Designing a nanobody against a DUF4440 domain-containing protein

On one strand of this DUF4440 domain-containing protein from Enterobacteriaceae sits a glutamate in unusually oily company, sharing a site with leucines, a valine and two phenylalanines. That protein is our target, and we approach it with a nanobody, one replacement at a time. Every structure and every effect on binding here is a computational prediction, with no experimental measurement behind it.

The target sequence: MSAYFDEVIDAHVVIENWLGRKEGSAAALMARFTHDFTLLTTGGICLDQPKVSDFFQQAGGSRAGLKIAIDSLTELARWHDGAAVLYRETQTLPGQAPTVRWSTVVFRLEGERILWRHLQETWQG

The starting nanobody: QVQLQESGGGLVQAGGSLRLSCAASGSISRFATMTWYRQAPGKQREWVATMYSSGNPKYASSVEGRFTLSRDNAKNTVYLQMNSLKPEDTAVYYCNLDQDWLFYWGQGTQVTVSS

The predicted pose of the binder on its target:
């Protein structure tokens, strides 16, 4: 399993802990992202790194009981200092049917650090 | 991208009722969660009730049995029916919409319950 796949899994464990239980910190989460990070949400909204930081600062503990499962990890491309990875994310909250999305992440490798450069997400149809 | 419009606040005597509305406009996800919070003067913001995308509401214990949350999907509007109001329900009530990476807030509507 590539280190890029491990980063997808590890980041979502940290996100689950923060959003679900307010364990960890928004700062630790944002350290995984490049300063020029961009995100295209499932709703077609483009966010930059400051907007994602603002979300995490507000959202600690806001999704009590959140469970995140990652599967279908696929390396779409790899180059000297990065990769593009496709994955599927299933979220479960109490009182809701599971939601499923597909995501493509572009990673930047800085030394030994694997950083999130761009993320695009789409609801599973 | 999303705007929230709260309405329905006001002054009411203890034991009375009010109905708050939160109308959402813009790009609304079918998985969005809409939540009411309240904040009394000098207190921390307090969770009141959440309408999950499935249509199943959840309530804080302090309001359960007295408050009822309902939704009109055609209007992207959530209603908070507040019955048997008490002076301790006095607060600014805020609507929140949570869709993935974004929290949106309304301006708040004042609810005042006189004894």
């Amino acid at each position: 399993m590539s280190a890029y796949f491990d980063e997808v899994i590890d980041a979502h464990v940290v996100i689950e802990n923060w959003l679900g239980r307010k364990e960890g910190s928004a700062a630790a989460l944002m350290a995984r992202f490049t300063h020029d990070f961009t995100l295209l949400t499932t709703g077609g909204i483009c966010l930059d790194q400051p907007k994602v930081s603002d979300f995490f600062q507000q959202a600690g503990g806001s999704r009590a009981g959140l469970k995140i499962a990652i599967d279908s990890l696929t390396e779409l491309a790899r180059w000297h200092d990065g990769a593009a990875v496709l994955y599927r994310e299933t979220q479960t909250l109490p009182g809701q049917a599971p939601t499923v999305r597909w995501s493509t992440v572009v990673f930047r490798l800085e030394g030994e650090r694997i950083l999130w450069r761009h993320l695009q997400e789409t609801w599973q149809g | 991208q999303v705007q929230l419009q709260e309405s329905g606040g006001g002054l009411v005597q203890a034991g009375g009722s009010l109905r708050l509305s939160c109308a959402a406009s813009g790009s609304i996800s079918r998985f969005a969660t809409m939540t009411w919070y309240r904040q009394a003067p000098g207190k921390q913001r307090e969770w009141v009730a959440t309408m999950y995308s499935s249509g199943n509401p959840k309530y804080a214990s302090s309001v359960e049995g007295r408050f009822t949350l309902s939704r009109d999907n055609a209007k992207n509007t959530v209603y908070l029916q507040m019955n048997s109001l008490k002076p301790e329900d006095t607060a600014v009530y805020y609507c929140n919409l949570d869709q993935d990476w974004l929290f949106y807030w309304g301006q708040g509507t004042q609810v005042t319950v006189s004894s």

We number each chain sequentially, without an antibody scheme. At the start, the binder's CDR3 loop meets that glutamate, target E121, and its hydrophobic neighbors. CDR1 lies against target T99 and W123, and CDR2 follows the target loop around Q96. Each variant is built from, and compared with, the best design so far, which we call the reference.

We begin in the binder's CDR2 with N56Y, which is computed to be about neutral. The asparagine hydrogen-bonds to the backbone of target G95, while the tyrosine rests against the same residue. The exchange seems an even one, and the starting design remains the reference.

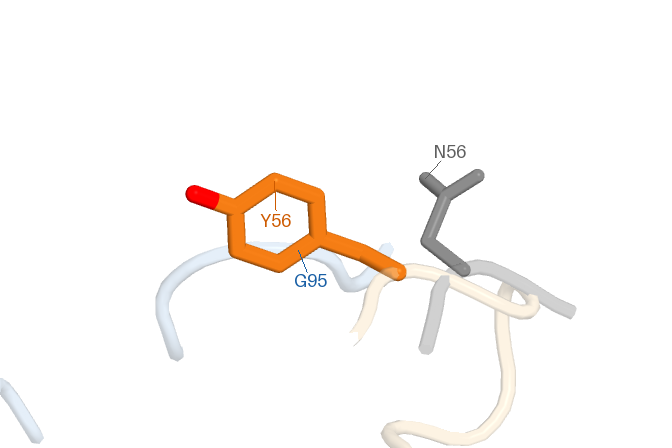
N56Y beside target G95, with the old side chain gray, the new one orange and the target blue. Dashes in these pictures mark polar contacts in a single prediction; the discussion ignores those that don't recur across predictions.

In CDR3, D98E is computed to be strongly favorable. Both acids form a salt bridge with target R63, but glutamate, one carbon longer, also reaches target F55. Elsewhere, binder Y52 gains target L93, binder S54 shifts its hydrogen bonding from target G95 to Q96, and binder D100 gives up bonds to target R63 and R101. The extra reach may let the whole interface settle differently. We carry E98 forward in the new reference.

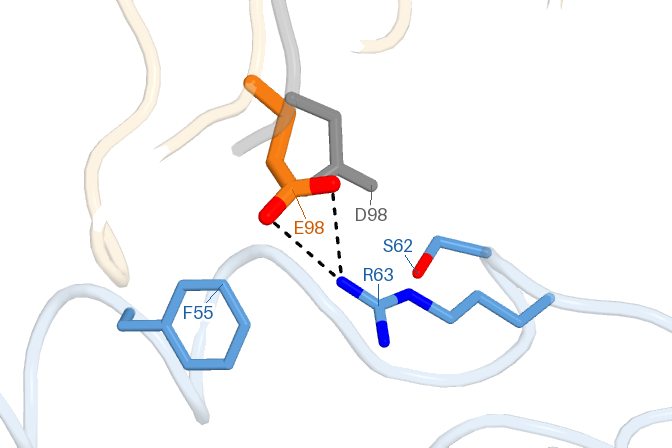
D98E with target F55, S62 and R63.

Two residues along, D100N is computed to be strongly unfavorable. In the reference, the aspartate hydrogen-bonds to target T41 and the G43 backbone, and sits against T41 and I45. The asparagine variant cannot be placed reliably on the target, so we have no new contacts to read. Since the shapes are so similar, we may suspect the lost charge or altered hydrogen bonding.

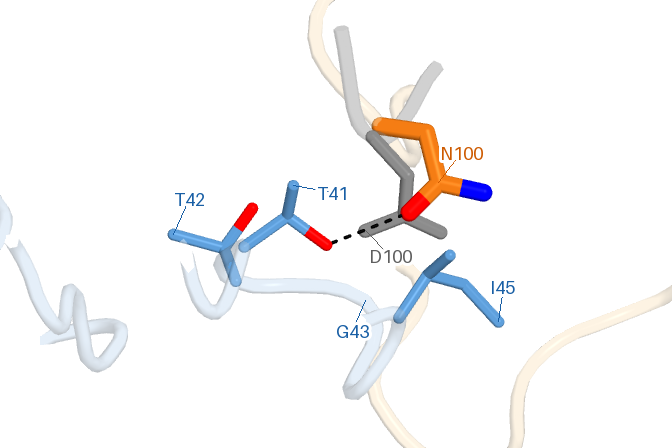
D100N with target T41, T42, G43 and I45.

Back in CDR2, the computed effect of S53G is roughly neutral. Neither serine nor glycine keeps a steady hold on the target. Binder S54 loses hydrogen bonds to target Q96 and A97, while binder T33 and Y52 gain them to target R63 and the S62 backbone, respectively. These shifts perhaps cancel, and we keep the serine.

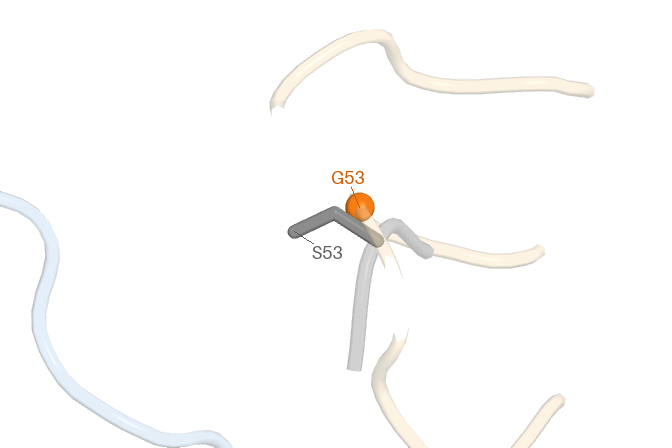
S53G, with no target residue near enough to be drawn.

Now take W101F in CDR3, a replacement computed to be highly unfavorable. The tryptophan nestles among target L39, L47, V52, F55, F56, L119 and E121, and hydrogen-bonds to that glutamate. Phenylalanine retains L39, L47, F55 and F56 but loses the rest. This pocket appears to suit a large ring system with a hydrogen-bond donor, though this variant cannot separate size from bonding.

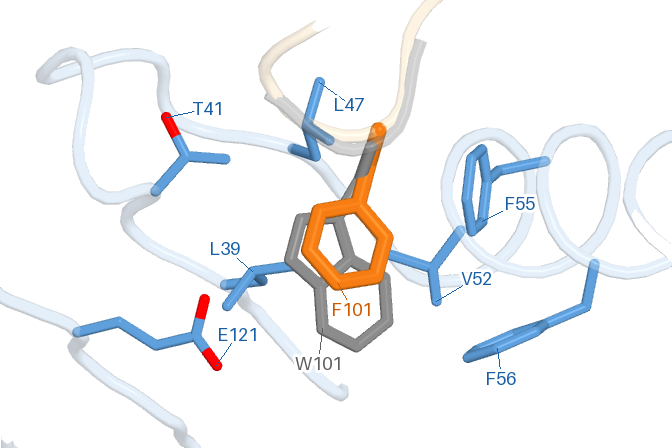
W101F among target L39, T41, L47, V52, F55, F56 and E121.

Next door, D100S is computed to be unfavorable by a wide margin. Serine still touches target T41 and bonds to the G43 backbone, but it trades the T41 hydrogen bond for one to T42 and loses I45. Several CDR2 hydrogen bonds change too. A small polar group apparently cannot stand in for the carboxylate.

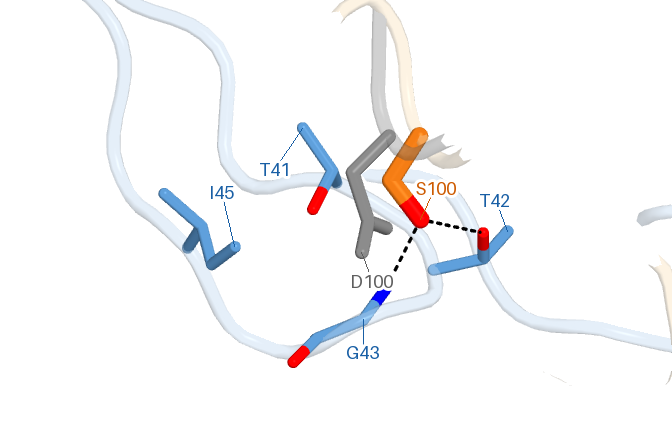
D100S with target T41, T42, G43 and I45.

Moving to CDR1, we find S29Y computed to be unfavorable. The serine only grazes target W123, whereas the tyrosine lies against target G43. These contacts do not explain the setback, and the serine stays.

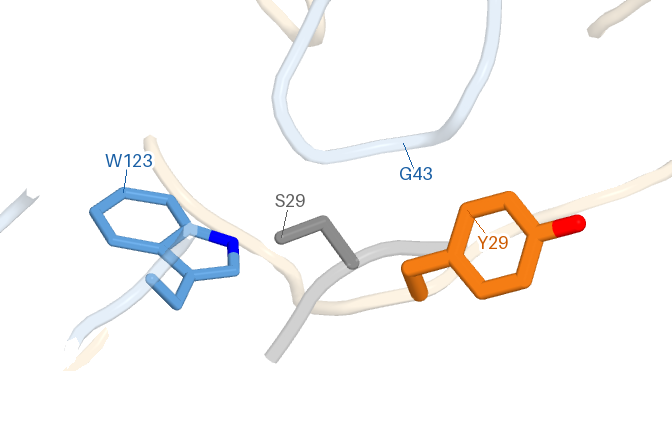
S29Y with target G43 and W123.

For Y52L, in CDR2, the computed effect is unfavorable. Tyrosine spans target L93 and Q96, while leucine keeps only Q96. Binder S54 also loses hydrogen bonds to this target loop, although binder S53 gains one. A broad, flat ring may fit here better than an aliphatic chain.

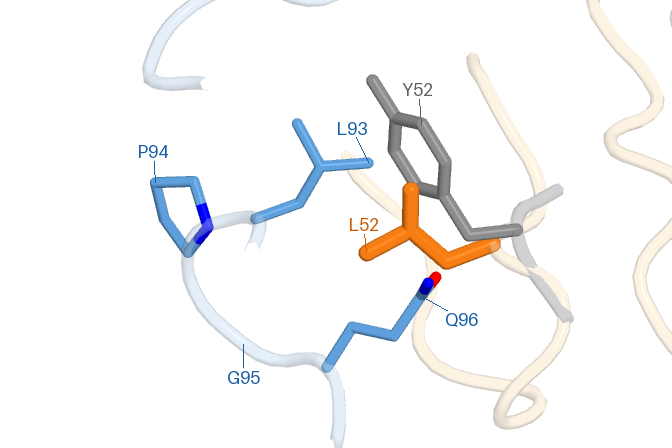
Y52L with target L93, P94, G95 and Q96.

Enlarging a CDR3 ring with F103W is computed to be unfavorable. Both rings lie on target helix residues F55, Q58 and A59, and tryptophan even adds a hydrogen bond to the F55 backbone. Binder S54 loses a backbone bond to target Q96, but the contacts offer no clear cause. An added hydrogen bond does not guarantee better predicted binding.

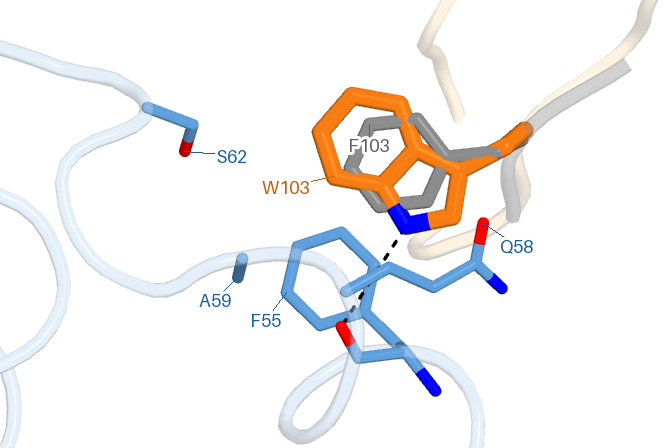
F103W with target F55, Q58, A59 and S62.

The CDR1 replacement F31Y is computed to be favorable. Tyrosine covers target T99 and W123 just as phenylalanine does, and binder S54 loses its hydrogen bonds to target Q96. Nothing in those contacts accounts for the gain, though the hydroxyl might suit a partly exposed position. Y31 joins E98 in the reference.

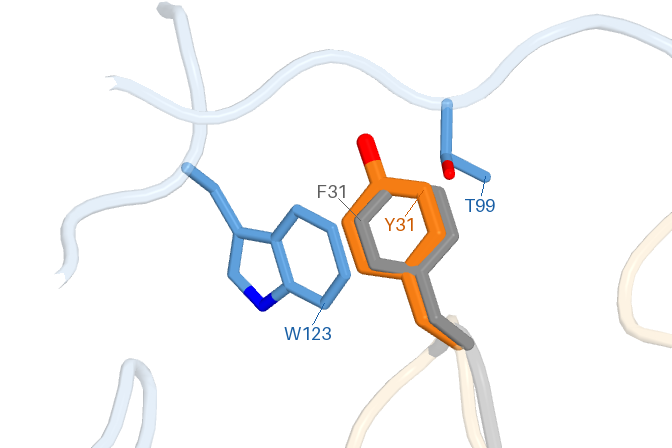
F31Y with target T99 and W123.

Returning to CDR3, F103N is computed to be unfavorable. Asparagine keeps target Q58 but lets go of F55 and A59, and binder W101 loses target L119. Taken with the tryptophan variant, this suggests that the helix prefers a nonpolar ring of about phenylalanine's size.

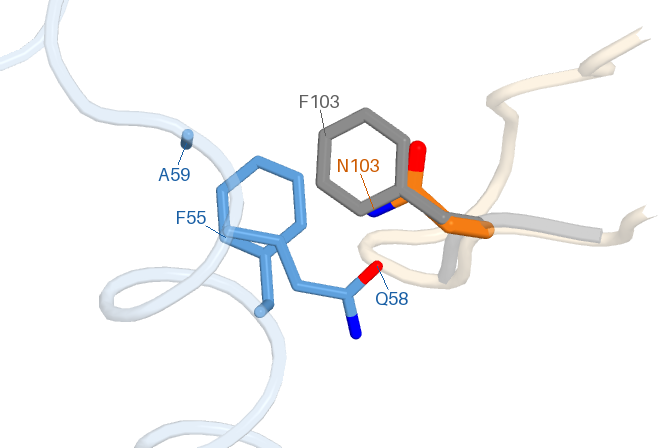
F103N with target F55, Q58 and A59.

With Y31Q in CDR1, the computed change is unfavorable. Glutamine still meets target W123 but no longer T99, and binder W101 again slips away from target L119. A flexible amide probably bridges T99 and W123 less well than either aromatic ring.

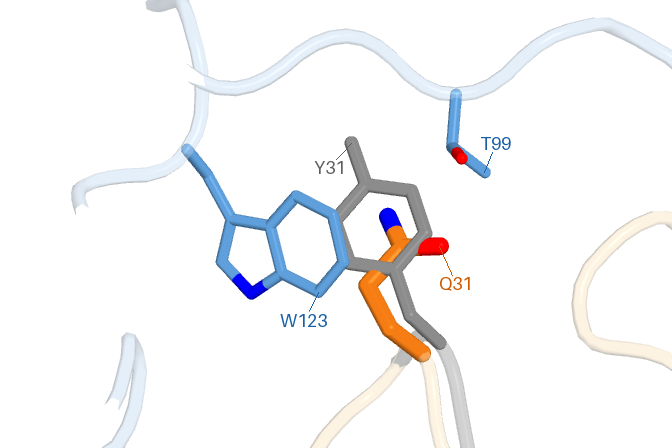
Y31Q with target T99 and W123.

Removing that side chain altogether, Y31G, is computed to be strongly unfavorable. Glycine makes only glancing contact with target R63 and W123, and T99 is lost. Binder R30 now leans on W123, seemingly without making up the difference. The series points to a need for aromatic surface here, and we retain Y31.

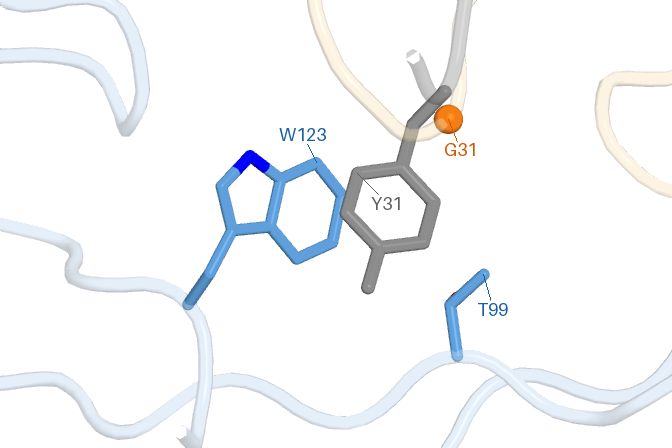
Y31G with target T99 and W123.

In CDR3, the variant D100Y is computed to be highly unfavorable. Tyrosine spreads over target T41, T42, G43 and I45, yet makes neither of the aspartate's hydrogen bonds. Amide, hydroxyl and ring have all fared poorly, so the carboxylate itself probably matters, even though it has no salt bridge in the reference.

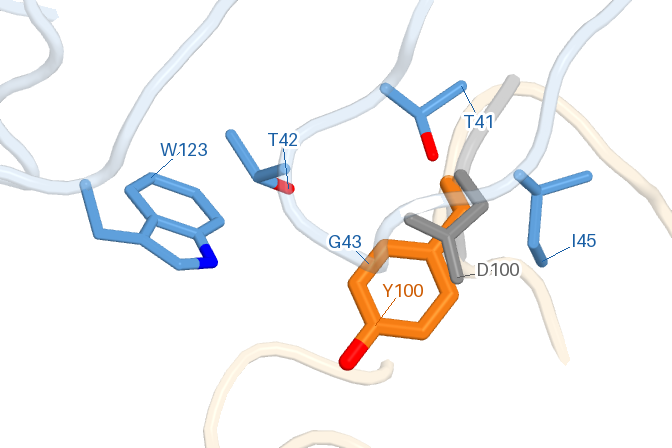
D100Y with target T41, T42, G43, I45 and W123.

Putting a positive charge into CDR2 with Y52K is computed to be unfavorable. Lysine reaches both target L93 and Q96, as tyrosine does, but binder N56 loses its backbone bond to Q96 and binder W101 loses target L119. As with leucine, the missing ring may be the cost, since touching the same partners is not enough.

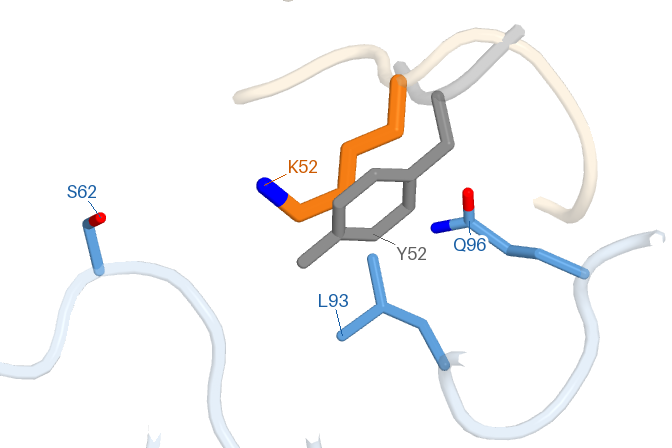
Y52K with target S62, L93 and Q96.

The CDR3 charge reversal E98R is computed to be strongly unfavorable. Arginine keeps contact with target F55 and adds a hydrogen bond to S62, but the salt bridge with target R63 gives way to two positive charges side by side. Binder D100 also loses its bond to target T41. Repulsion is the likely cause, and the reference stands.

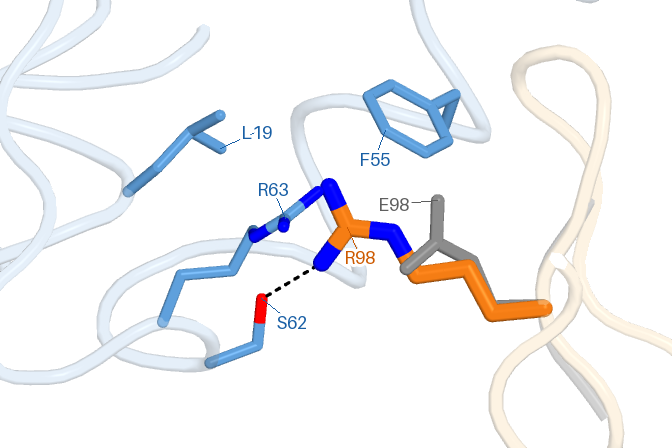
E98R with target L19, F55, S62 and R63.

The best design overall therefore carries D98E and F31Y. Against the start it is computed to be strongly favorable, and its interface is predicted with confidence.

The final sequence: QVQLQESGGGLVQAGGSLRLSCAASGSISRYATMTWYRQAPGKQREWVATMYSSGNPKYASSVEGRFTLSRDNAKNTVYLQMNSLKPEDTAVYYCNLEQDWLFYWGQGTQVTVSS

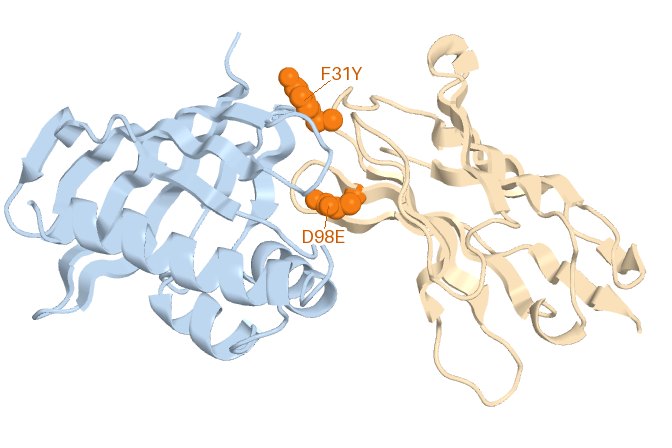
The final complex, with the target pale blue, the binder pale orange and the D98E and F31Y side chains as orange spheres.

So what does this target want from a binder? The predictions favor an interface carried by CDR3. Tryptophan at 101 fills the hydrophobic pocket and bonds to target E121. Glutamate at 98 pairs with target R63 while reaching F55, aspartate at 100 bonds to target T41 and G43, and phenylalanine at 103 lies along the helix. Around that core they favor tyrosine at 31, over target T99 and W123, and tyrosine at 52, against target L93 and Q96. Binder positions 53 and 56 tolerate the one replacement tried at each.

The predictions argue against a positive charge at binder position 98, a neutral residue at 100, a smaller ring at 101, extra bulk at 29 or 103, and the loss of the ring at 31, 52 or 103. They favor side chains matched to their partners in charge, reach and shape over those that merely add contacts.